How can an antibody grip a surface that mixes charge with grease? This site on a bacterial DUF433 domain-containing protein sets arginines and acidic residues beside exposed hydrophobic side chains, largely on loops. A binder has to cover the oily patches without stranding charges away from water or a partner.

Target: MTDLRERITVEEGKGGGKPCIRVMRIRVMDILDMMAGGMAPEQILEDFPYLEREDITASLACAALAVNAPAHAIAVTPAA

Starting antibody Fv: VH: QVQLQETGGGLVQPGGSMKISCVTSGFTFSKEGMSWVRQSPGKGLEWVAEITPKILSFTTYYAPSVKGRFTVSRDDSQNMVYLQMNNLRAEDTGIYYCAQRPISSLALKYWGQGTTVTVSS VL: DIVLTQTPLTLPVSPGQRATISCRASQSLHEYNRDFLNWYQQKPGQPPKLLVHAASNLASGVPARFSGSGSGTDFTLTIHPVEPEDFATYYCQQVLSYGDTFGGGTKLEIK

A model of the two together, with the target as the first chain:
Amino acid sequence: MTDLRERITVEEGKGGGKPCIRVMRIRVMDILDMMAGGMAPEQILEDFPYLEREDITASLACAALAVNAPAHAIAVTPAA
Amino acid sequence: QVQLQETGGGLVQPGGSMKISCVTSGFTFSKEGMSWVRQSPGKGLEWVAEITPKILSFTTYYAPSVKGRFTVSRDDSQNMVYLQMNNLRAEDTGIYYCAQRPISSLALKYWGQGTTVTVSS
Amino acid sequence: DIVLTQTPLTLPVSPGQRATISCRASQSLHEYNRDFLNWYQQKPGQPPKLLVHAASNLASGVPARFSGSGSGTDFTLTIHPVEPEDFATYYCQQVLSYGDTFGGGTKLEIK
Repeated sequence: MTDLRERITVEEGKGGGKPCIRVMRIRVMDILDMMAGGMAPEQILEDFPYLEREDITASLACAALAVNAPAHAIAVTPAA
Repeated sequence: QVQLQETGGGLVQPGGSMKISCVTSGFTFSKEGMSWVRQSPGKGLEWVAEITPKILSFTTYYAPSVKGRFTVSRDDSQNMVYLQMNNLRAEDTGIYYCAQRPISSLALKYWGQGTTVTVSS
Repeated sequence: DIVLTQTPLTLPVSPGQRATISCRASQSLHEYNRDFLNWYQQKPGQPPKLLVHAASNLASGVPARFSGSGSGTDFTLTIHPVEPEDFATYYCQQVLSYGDTFGGGTKLEIK
């Protein structure tokens, strides 16, 4: 549960093709927006009990790579 | 007490359009997802469409059988969810339920009584 | 699509007996230490009613004679003892990432 590729997917028809938490309809940007709006990670995990702390870490890492003009892009599984 | 009530069903010709509505009360509508589920002849349950709450950006999802033809929407100020159905087919015939999906459990917790949509020439 | 196969289609039982209803998924529903499977009861002329979420968690107000078990691809709803009000149709549902799908239903009938 430490590999970003195991937690982040891009699927057409889910979240408009944006990066999503692998098995959920929750996008990386939804996690980031909740934190930016003042939600602590503990509260996010309480509100979405099927998430794990590693999903929040993966969302943060995904955003950090995108901000750094990702010459070292993380592989994302495209939807079929 | 929680209440969900669908309205707007009826008879429609193939290729026609129909909009059905669901009014809710007794829960904080703006915090929860809302789904449409239909039950067709032969008594099968089929999830049709969903719209997420604002915290999840009002994202919409559709079953493959209806994608491109159906549009789900919500009005949080009136506690209403809608389903616009275009280019209707005989296979769309059934009872249409609205149901609440709590963000915490992903189950369909509260269901309305349903409205019947019949697509027949 | 994830296909859910329920067995049996019809289950005759007498009140007081144990009823066991099976749901098998075409792929694993287990992710993040959680199983994304729900159970519903439907009586004629009524909408479905949630009984169990996440495979084994009873919904509020559901009698303790209902229980859900299983993991991965194989799930079971058990009713023990069966009461007269339990004669209904039971559906499983998956809520994994590929849009929801429902099993075909199991009709619990008086024997």

Every structure here is a model, and every binding outcome is a prediction rather than a measurement. H: and L: mark the binder's heavy and light chains, each numbered sequentially, while target residues have no prefix. Each variant builds on the incumbent, the best design so far, and its mutations carry forward only if it takes over.

H:Leu56, in CDR-H2, rests against Asp30 and Phe48, while H:Ser104, in CDR-H3, grazes Asp47, Pro49 and Tyr50. What does H:L56F/H:S104T do?

Result: The predicted effect is negative. No reliable complex emerges, so contacts cannot show which mutation is responsible.

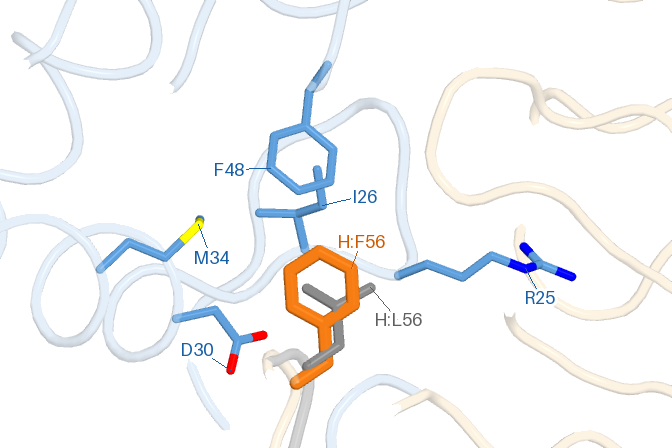
H:L56F near Asp30, Met34 and Phe48, with the old side chain gray, the new one orange and target residues blue. Only one of the repeated predictions is pictured each time, with dashes for its possible hydrogen bonds; the text goes by what most predictions agree on, which may be fewer bonds.

H:Thr59 brushes Arg27, and L:Arg34, in CDR-L1, hydrogen-bonds to the Pro49 backbone and lies against Tyr50. How does H:T59N/L:R34D fare?

Result: It is predicted to be harmless but no better, so the incumbent stays. H:Asn59 hydrogen-bonds to Arg27 and Asp30, while L:Asp34 hardly reaches Tyr50. Gain and loss may cancel.

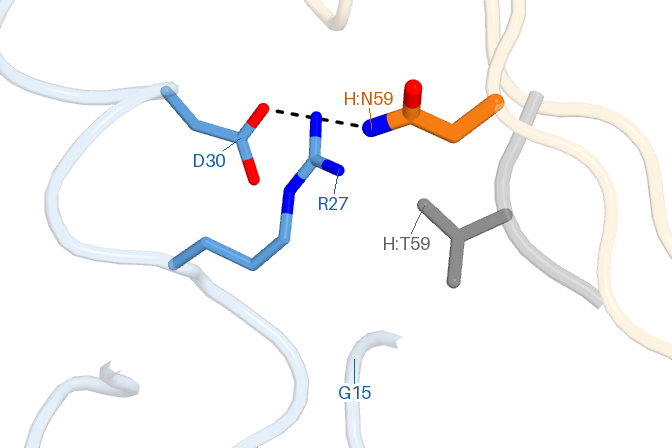
H:T59N beside Gly15, Arg27 and Asp30.

What if H:L56I alone reshapes the side chain touching Asp30 and Phe48?

Result: The variant comes out behind in the prediction, with no dependable placement. Isoleucine branches closer to the backbone than leucine, so shape probably matters here as well as hydrophobicity.

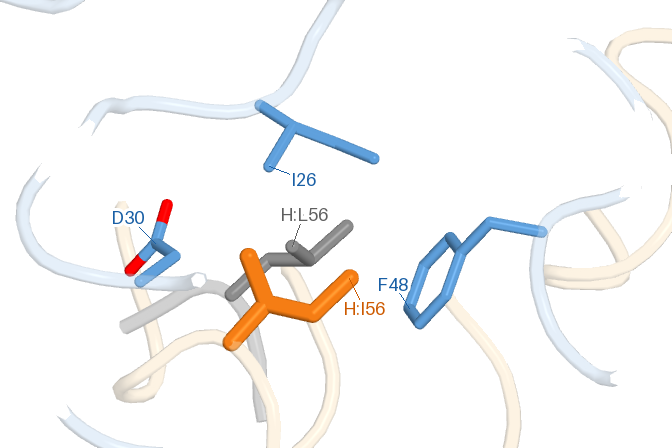
H:L56I beside Ile26, Asp30 and Phe48.

H:Ser57 hydrogen-bonds to Arg27 and Asp30, and L:Asp100, in CDR-L3, forms a salt bridge with Arg25. What follows from H:S57G/L:D100I?

Result: The modelled interaction gets weaker, and the binder's position is uncertain. Neither replacement offers a polar side chain, so either could be costly.

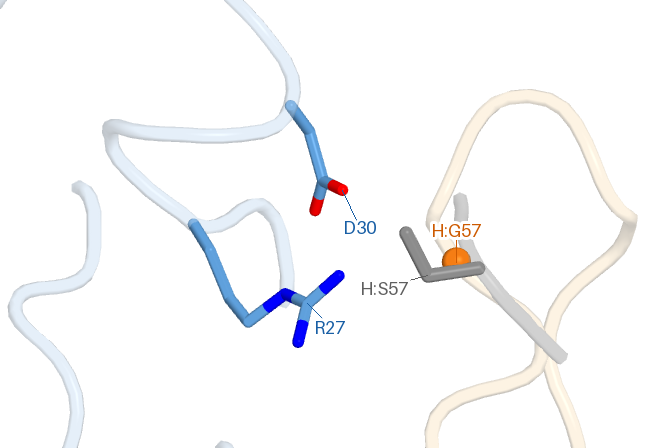
H:S57G next to Arg27 and Asp30.

H:Leu56 meets Asp30 and Phe48, while H:Leu106, in CDR-H3, meets Tyr50. How do the aromatic rings of H:L56W/H:L106F perform?

Result: The pair is predicted to be harmful. Crowding is plausible, but there is no trustworthy structure to confirm it.

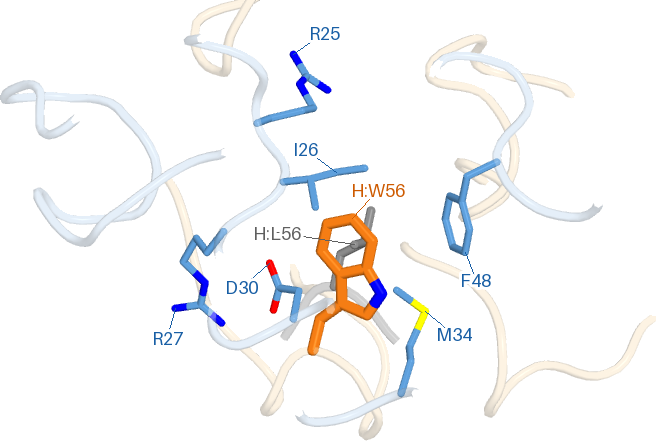
H:L56W among Ile26, Asp30, Met34 and Phe48.

H:Thr52, in CDR-H2, has no lasting target contact, and L:Glu31, in CDR-L1, leans on Val23. What does H:T52N/L:E31D bring?

Result: The predicted effect is positive, making this the incumbent. H:Asn52 hydrogen-bonds to the Arg25 backbone, L:Asp31 forms a salt bridge with Arg22, and H:Lys67 gains a hydrogen bond to the Gly13 backbone. Better-placed polar groups probably help, though neither mutation is isolated.

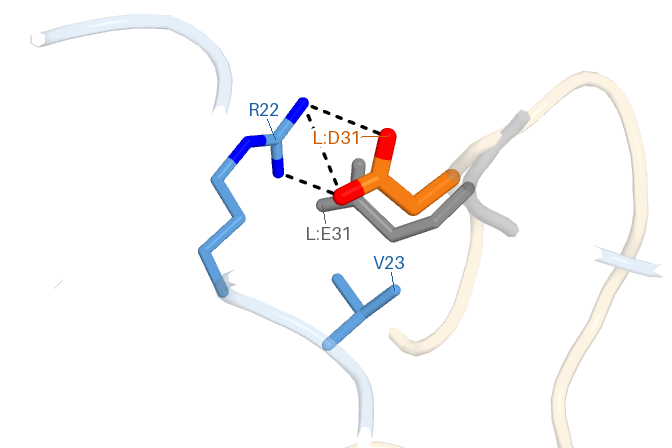
L:E31D beside Arg22 and Val23.

H:Leu56 now touches Ile26, Asp30 and Phe48, and L:Phe36, in CDR-L1, touches Met24. Where does H:L56I/L:F36H land?

Result: It falls behind in the prediction. H:Ile56 loses Ile26, L:His36 makes no stable contact, and L:Tyr32 releases Val23 and Asp55. Poorer hydrophobic coverage is a likely cause.

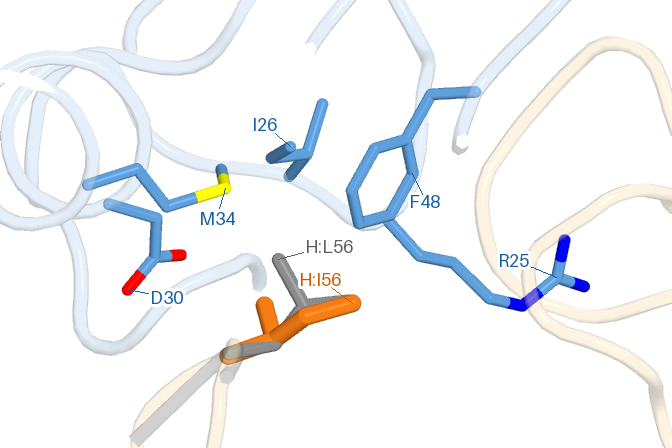
H:L56I near Ile26, Asp30 and Phe48.

L:Asp31 pairs with Arg22, and L:Leu96, in CDR-L3, covers Val23. What happens with L:D31S/L:L96F?

Result: The prediction is about level, and the incumbent stays. L:Ser31 hydrogen-bonds to Arg22 and L:Phe96 still covers Val23, perhaps making adequate substitutes. L:Tyr32 gains Arg7, while some CDR-H2 contacts disappear.

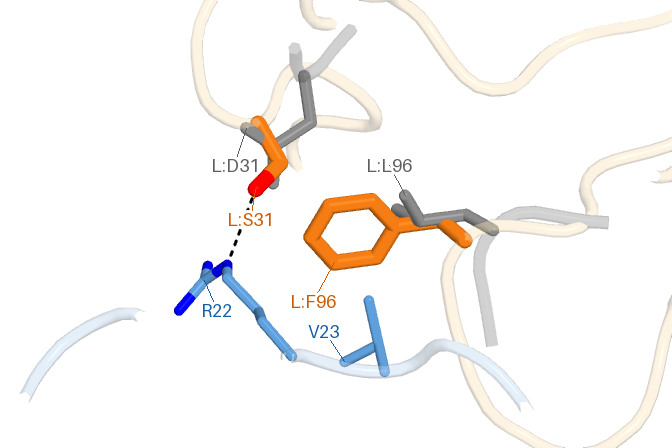
L:D31S/L:L96F with Arg22 and Val23.

L:Arg34 still bonds to the Pro49 backbone and touches Tyr50. What does L:R34W change?

Result: The modelled interaction gets stronger, and the variant takes over. L:Trp34 lies against Pro49 and Tyr50, whose rings probably suit its broad face. Neighbouring L:Asn33 picks up the backbone hydrogen bond, and L:Tyr32 shifts from Val23 and Asp55 to Arg7 and Arg22.

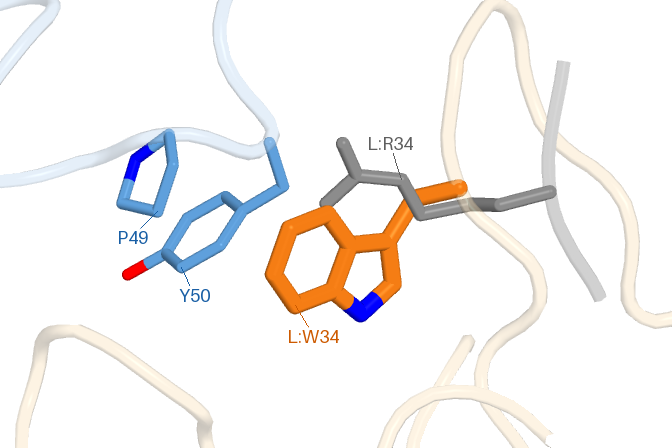
L:R34W beside Pro49 and Tyr50.

L:Tyr32 hydrogen-bonds to the Glu6 backbone and touches Arg7, Arg22 and Glu52, while L:Asp100 pairs with Arg25. How does L:Y32K/L:D100E compare?

Result: It comes out ahead in the prediction and becomes the incumbent. L:Lys32 keeps those neighbours and forms a salt bridge with Glu6, while L:Glu100 retains the Arg25 bridge and adds packing. Together these apparently outweigh lysine's closeness to positive Arg7 and the loss of Met39 from H:Ile55's reach.

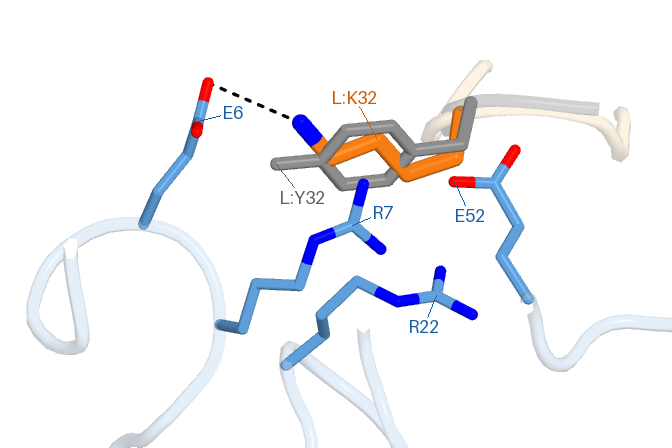
L:Y32K among Glu6, Arg7, Arg22 and Glu52.

L:Asp31 engages Arg22 and Val23, and L:Trp34 covers Pro49 and Tyr50. What comes of L:D31F/L:W34D?

Result: The predicted effect is strongly negative. L:Phe31 touches Arg22 and Val23 but cannot pair charges, L:Asp34 makes no lasting contact, and H:Glu50 loses its salt bridge with Arg25. Ring and charge both seem misplaced.

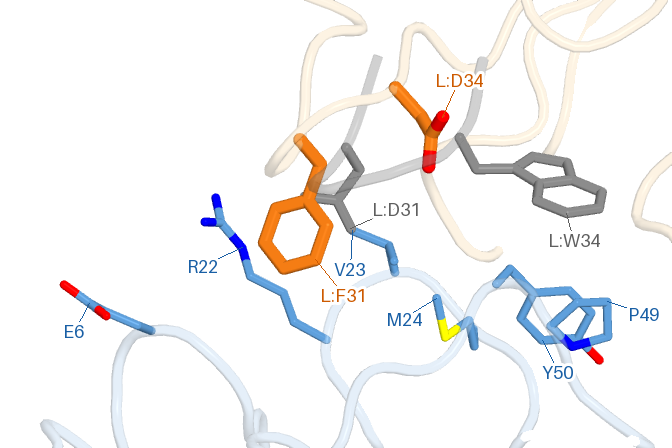
L:D31F/L:W34D near Arg22, Val23, Pro49 and Tyr50.

With H:Leu56 against Ile26, Asp30 and Phe48, and L:Phe36 against Met24, what does H:L56I/L:F36D do?

Result: The modelled interaction gets much weaker, with no reliable arrangement. A charge beside oily Met24 may compound the cost of isoleucine.

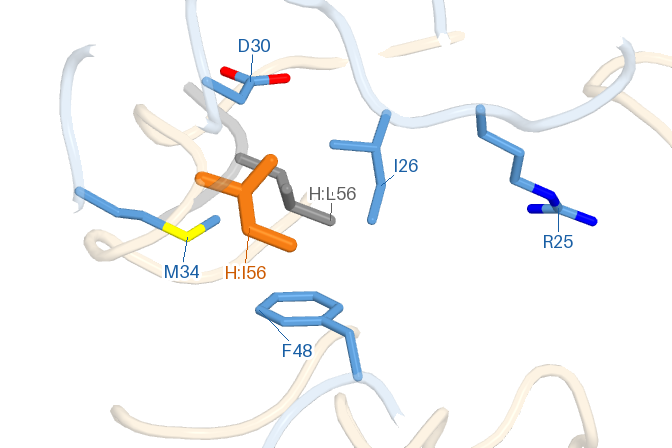
H:L56I with Ile26, Asp30, Met34 and Phe48.

L:Asp31 bridges to Arg22 and touches Val23. How does L:D31S fare alone?

Result: It is predicted to be harmful. L:Ser31 only skims Val23, and L:Lys32 loses its Glu6 salt bridge and its packing against Arg7 and Arg22. Aspartate may steady this version of the loop, whereas the earlier serine had different neighbours and still reached Arg22.

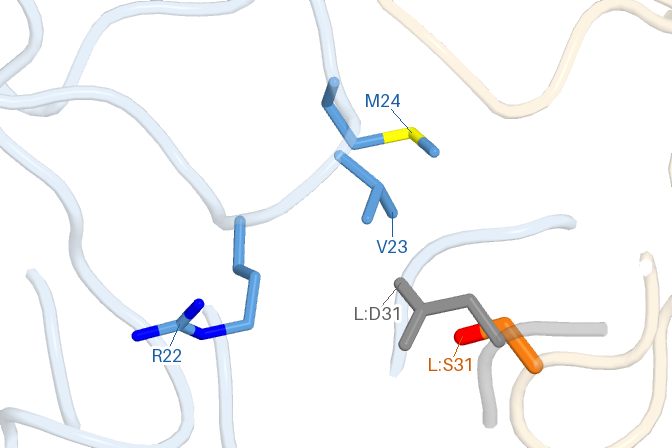
L:D31S beside Arg22, Val23 and Met24.

H:Leu56 contacts Ile26, Asp30 and Phe48, while L:Tyr98, in CDR-L3, rests on Gly13 and hydrogen-bonds to its backbone. What about H:L56F/L:Y98W?

Result: This variant comes out behind in the prediction. H:Phe56 adds Met34, but H:Ile55 loses Phe48, and L:Trp98 trades Gly13 for Lys14 and Arg25. The larger rings may displace better contacts than they create.

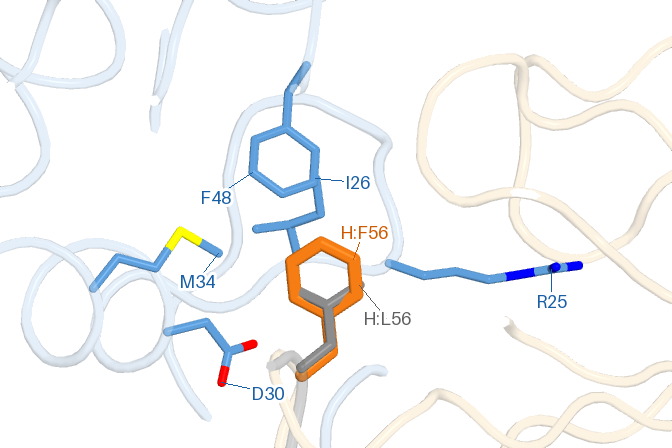
H:L56F among Ile26, Asp30, Met34 and Phe48.

H:Ile103, in CDR-H3, touches Phe48 and hydrogen-bonds through its backbone to Tyr50, while H:Leu56 spans Ile26, Asp30 and Phe48. What follows from H:L56P/H:I103W?

Result: The pair is predicted to be very harmful. H:Trp103 keeps those contacts and adds Ile26, but H:Pro56 retains only Asp30. H:Asn52 loses its Arg25 bond and H:Ile55 loses Met34, suggesting that proline may distort CDR-H2, although either mutation could contribute.

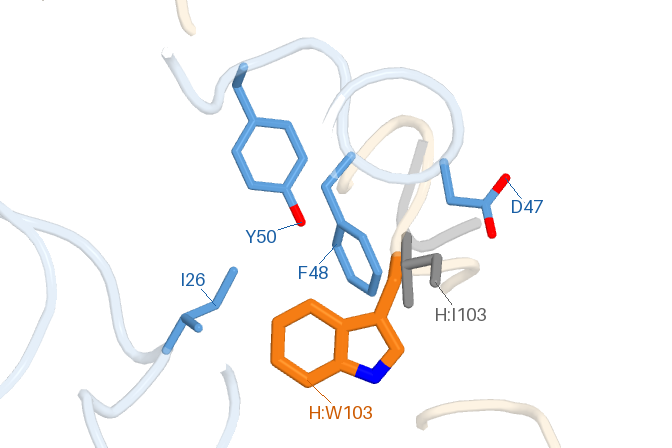
H:I103W near Ile26, Asp47, Phe48 and Tyr50.

In CDR-L3, L:Val95 has no persistent target contact and L:Ser97 just brushes Arg25. What does L:V95I/L:S97G do?

Result: It is predicted to be helpful and becomes the incumbent. Neither new residue steadily touches the target, while L:Phe36 gains Val23 and H:Glu50 loses its Arg25 salt bridge. These contacts do not readily explain the gain.

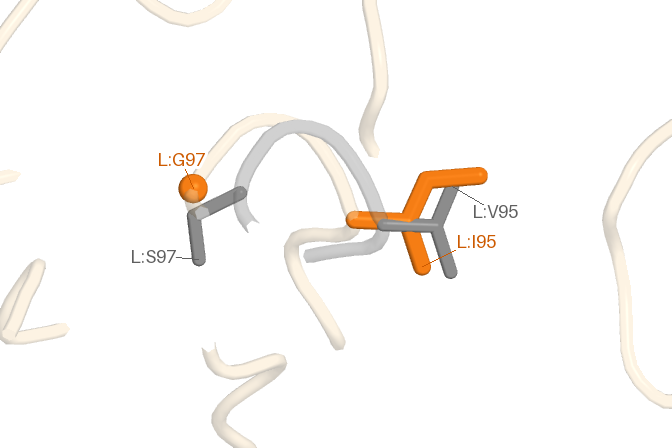
L:V95I/L:S97G, with no target residue near enough to draw.

H:Ser57 hydrogen-bonds to Arg27 and Asp30, and H:Leu106 rests on Tyr50. How does H:S57Y/H:L106G perform?

Result: It falls far behind in the prediction. H:Tyr57 reaches Arg27, Met29 and Asp33, bonding to Asp33 instead of serine's partners. H:Gly106 leaves Tyr50, H:Asn52 loses its Arg25 bond, and H:Leu56 loses Ile26. Such losses probably outweigh the restored H:Glu50 bridge and L:Phe36's new contact with Tyr50.

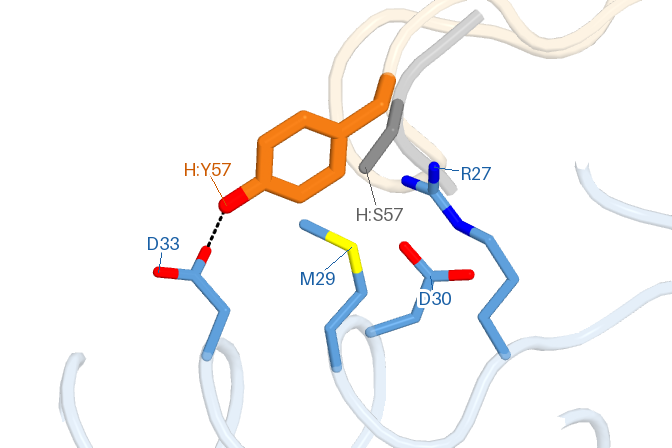
H:S57Y beside Arg27, Met29, Asp30 and Asp33.

The best design carries H:T52N/L:E31D/L:Y32K/L:R34W/L:V95I/L:S97G/L:D100E. It comes out far ahead of the start in the prediction, with a confidently modelled interface.

Final design: VH: QVQLQETGGGLVQPGGSMKISCVTSGFTFSKEGMSWVRQSPGKGLEWVAEINPKILSFTTYYAPSVKGRFTVSRDDSQNMVYLQMNNLRAEDTGIYYCAQRPISSLALKYWGQGTTVTVSS VL: DIVLTQTPLTLPVSPGQRATISCRASQSLHDKNWDFLNWYQQKPGQPPKLLVHAASNLASGVPARFSGSGSGTDFTLTIHPVEPEDFATYYCQQILGYGETFGGGTKLEIK

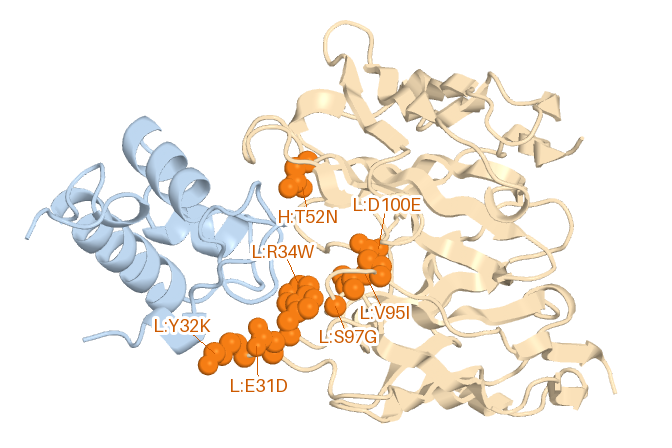
The final complex, with the target pale blue, the binder pale orange and mutated side chains as orange spheres.

For this target, the predictions favor acids facing arginines: L:Asp31 at Arg22 and L:Glu100 at Arg25, the latter introduced alongside L:Lys32, which pairs with Glu6. They also favor compact polar side chains, with H:Asn52 at the Arg25 backbone and H:Ser57 at Arg27 and Asp30.

On the hydrophobic patches, they favor a broad ring at L:Trp34 over Pro49 and Tyr50, and leucine's particular shape at H:Leu56 against Ile26 and Phe48. These positions and L:Asp31 have support from single mutations. Evidence for keeping H:Ile103, H:Leu106, L:Phe36 and L:Tyr98, and for adopting L:Ile95 and L:Gly97, comes only from pairs.

The predictions argue against replacing H:Leu56, exchanging the CDR-L1 rings at L:Trp34 and L:Phe36 for acids, and gaining bulk at the expense of well-placed polar bonds.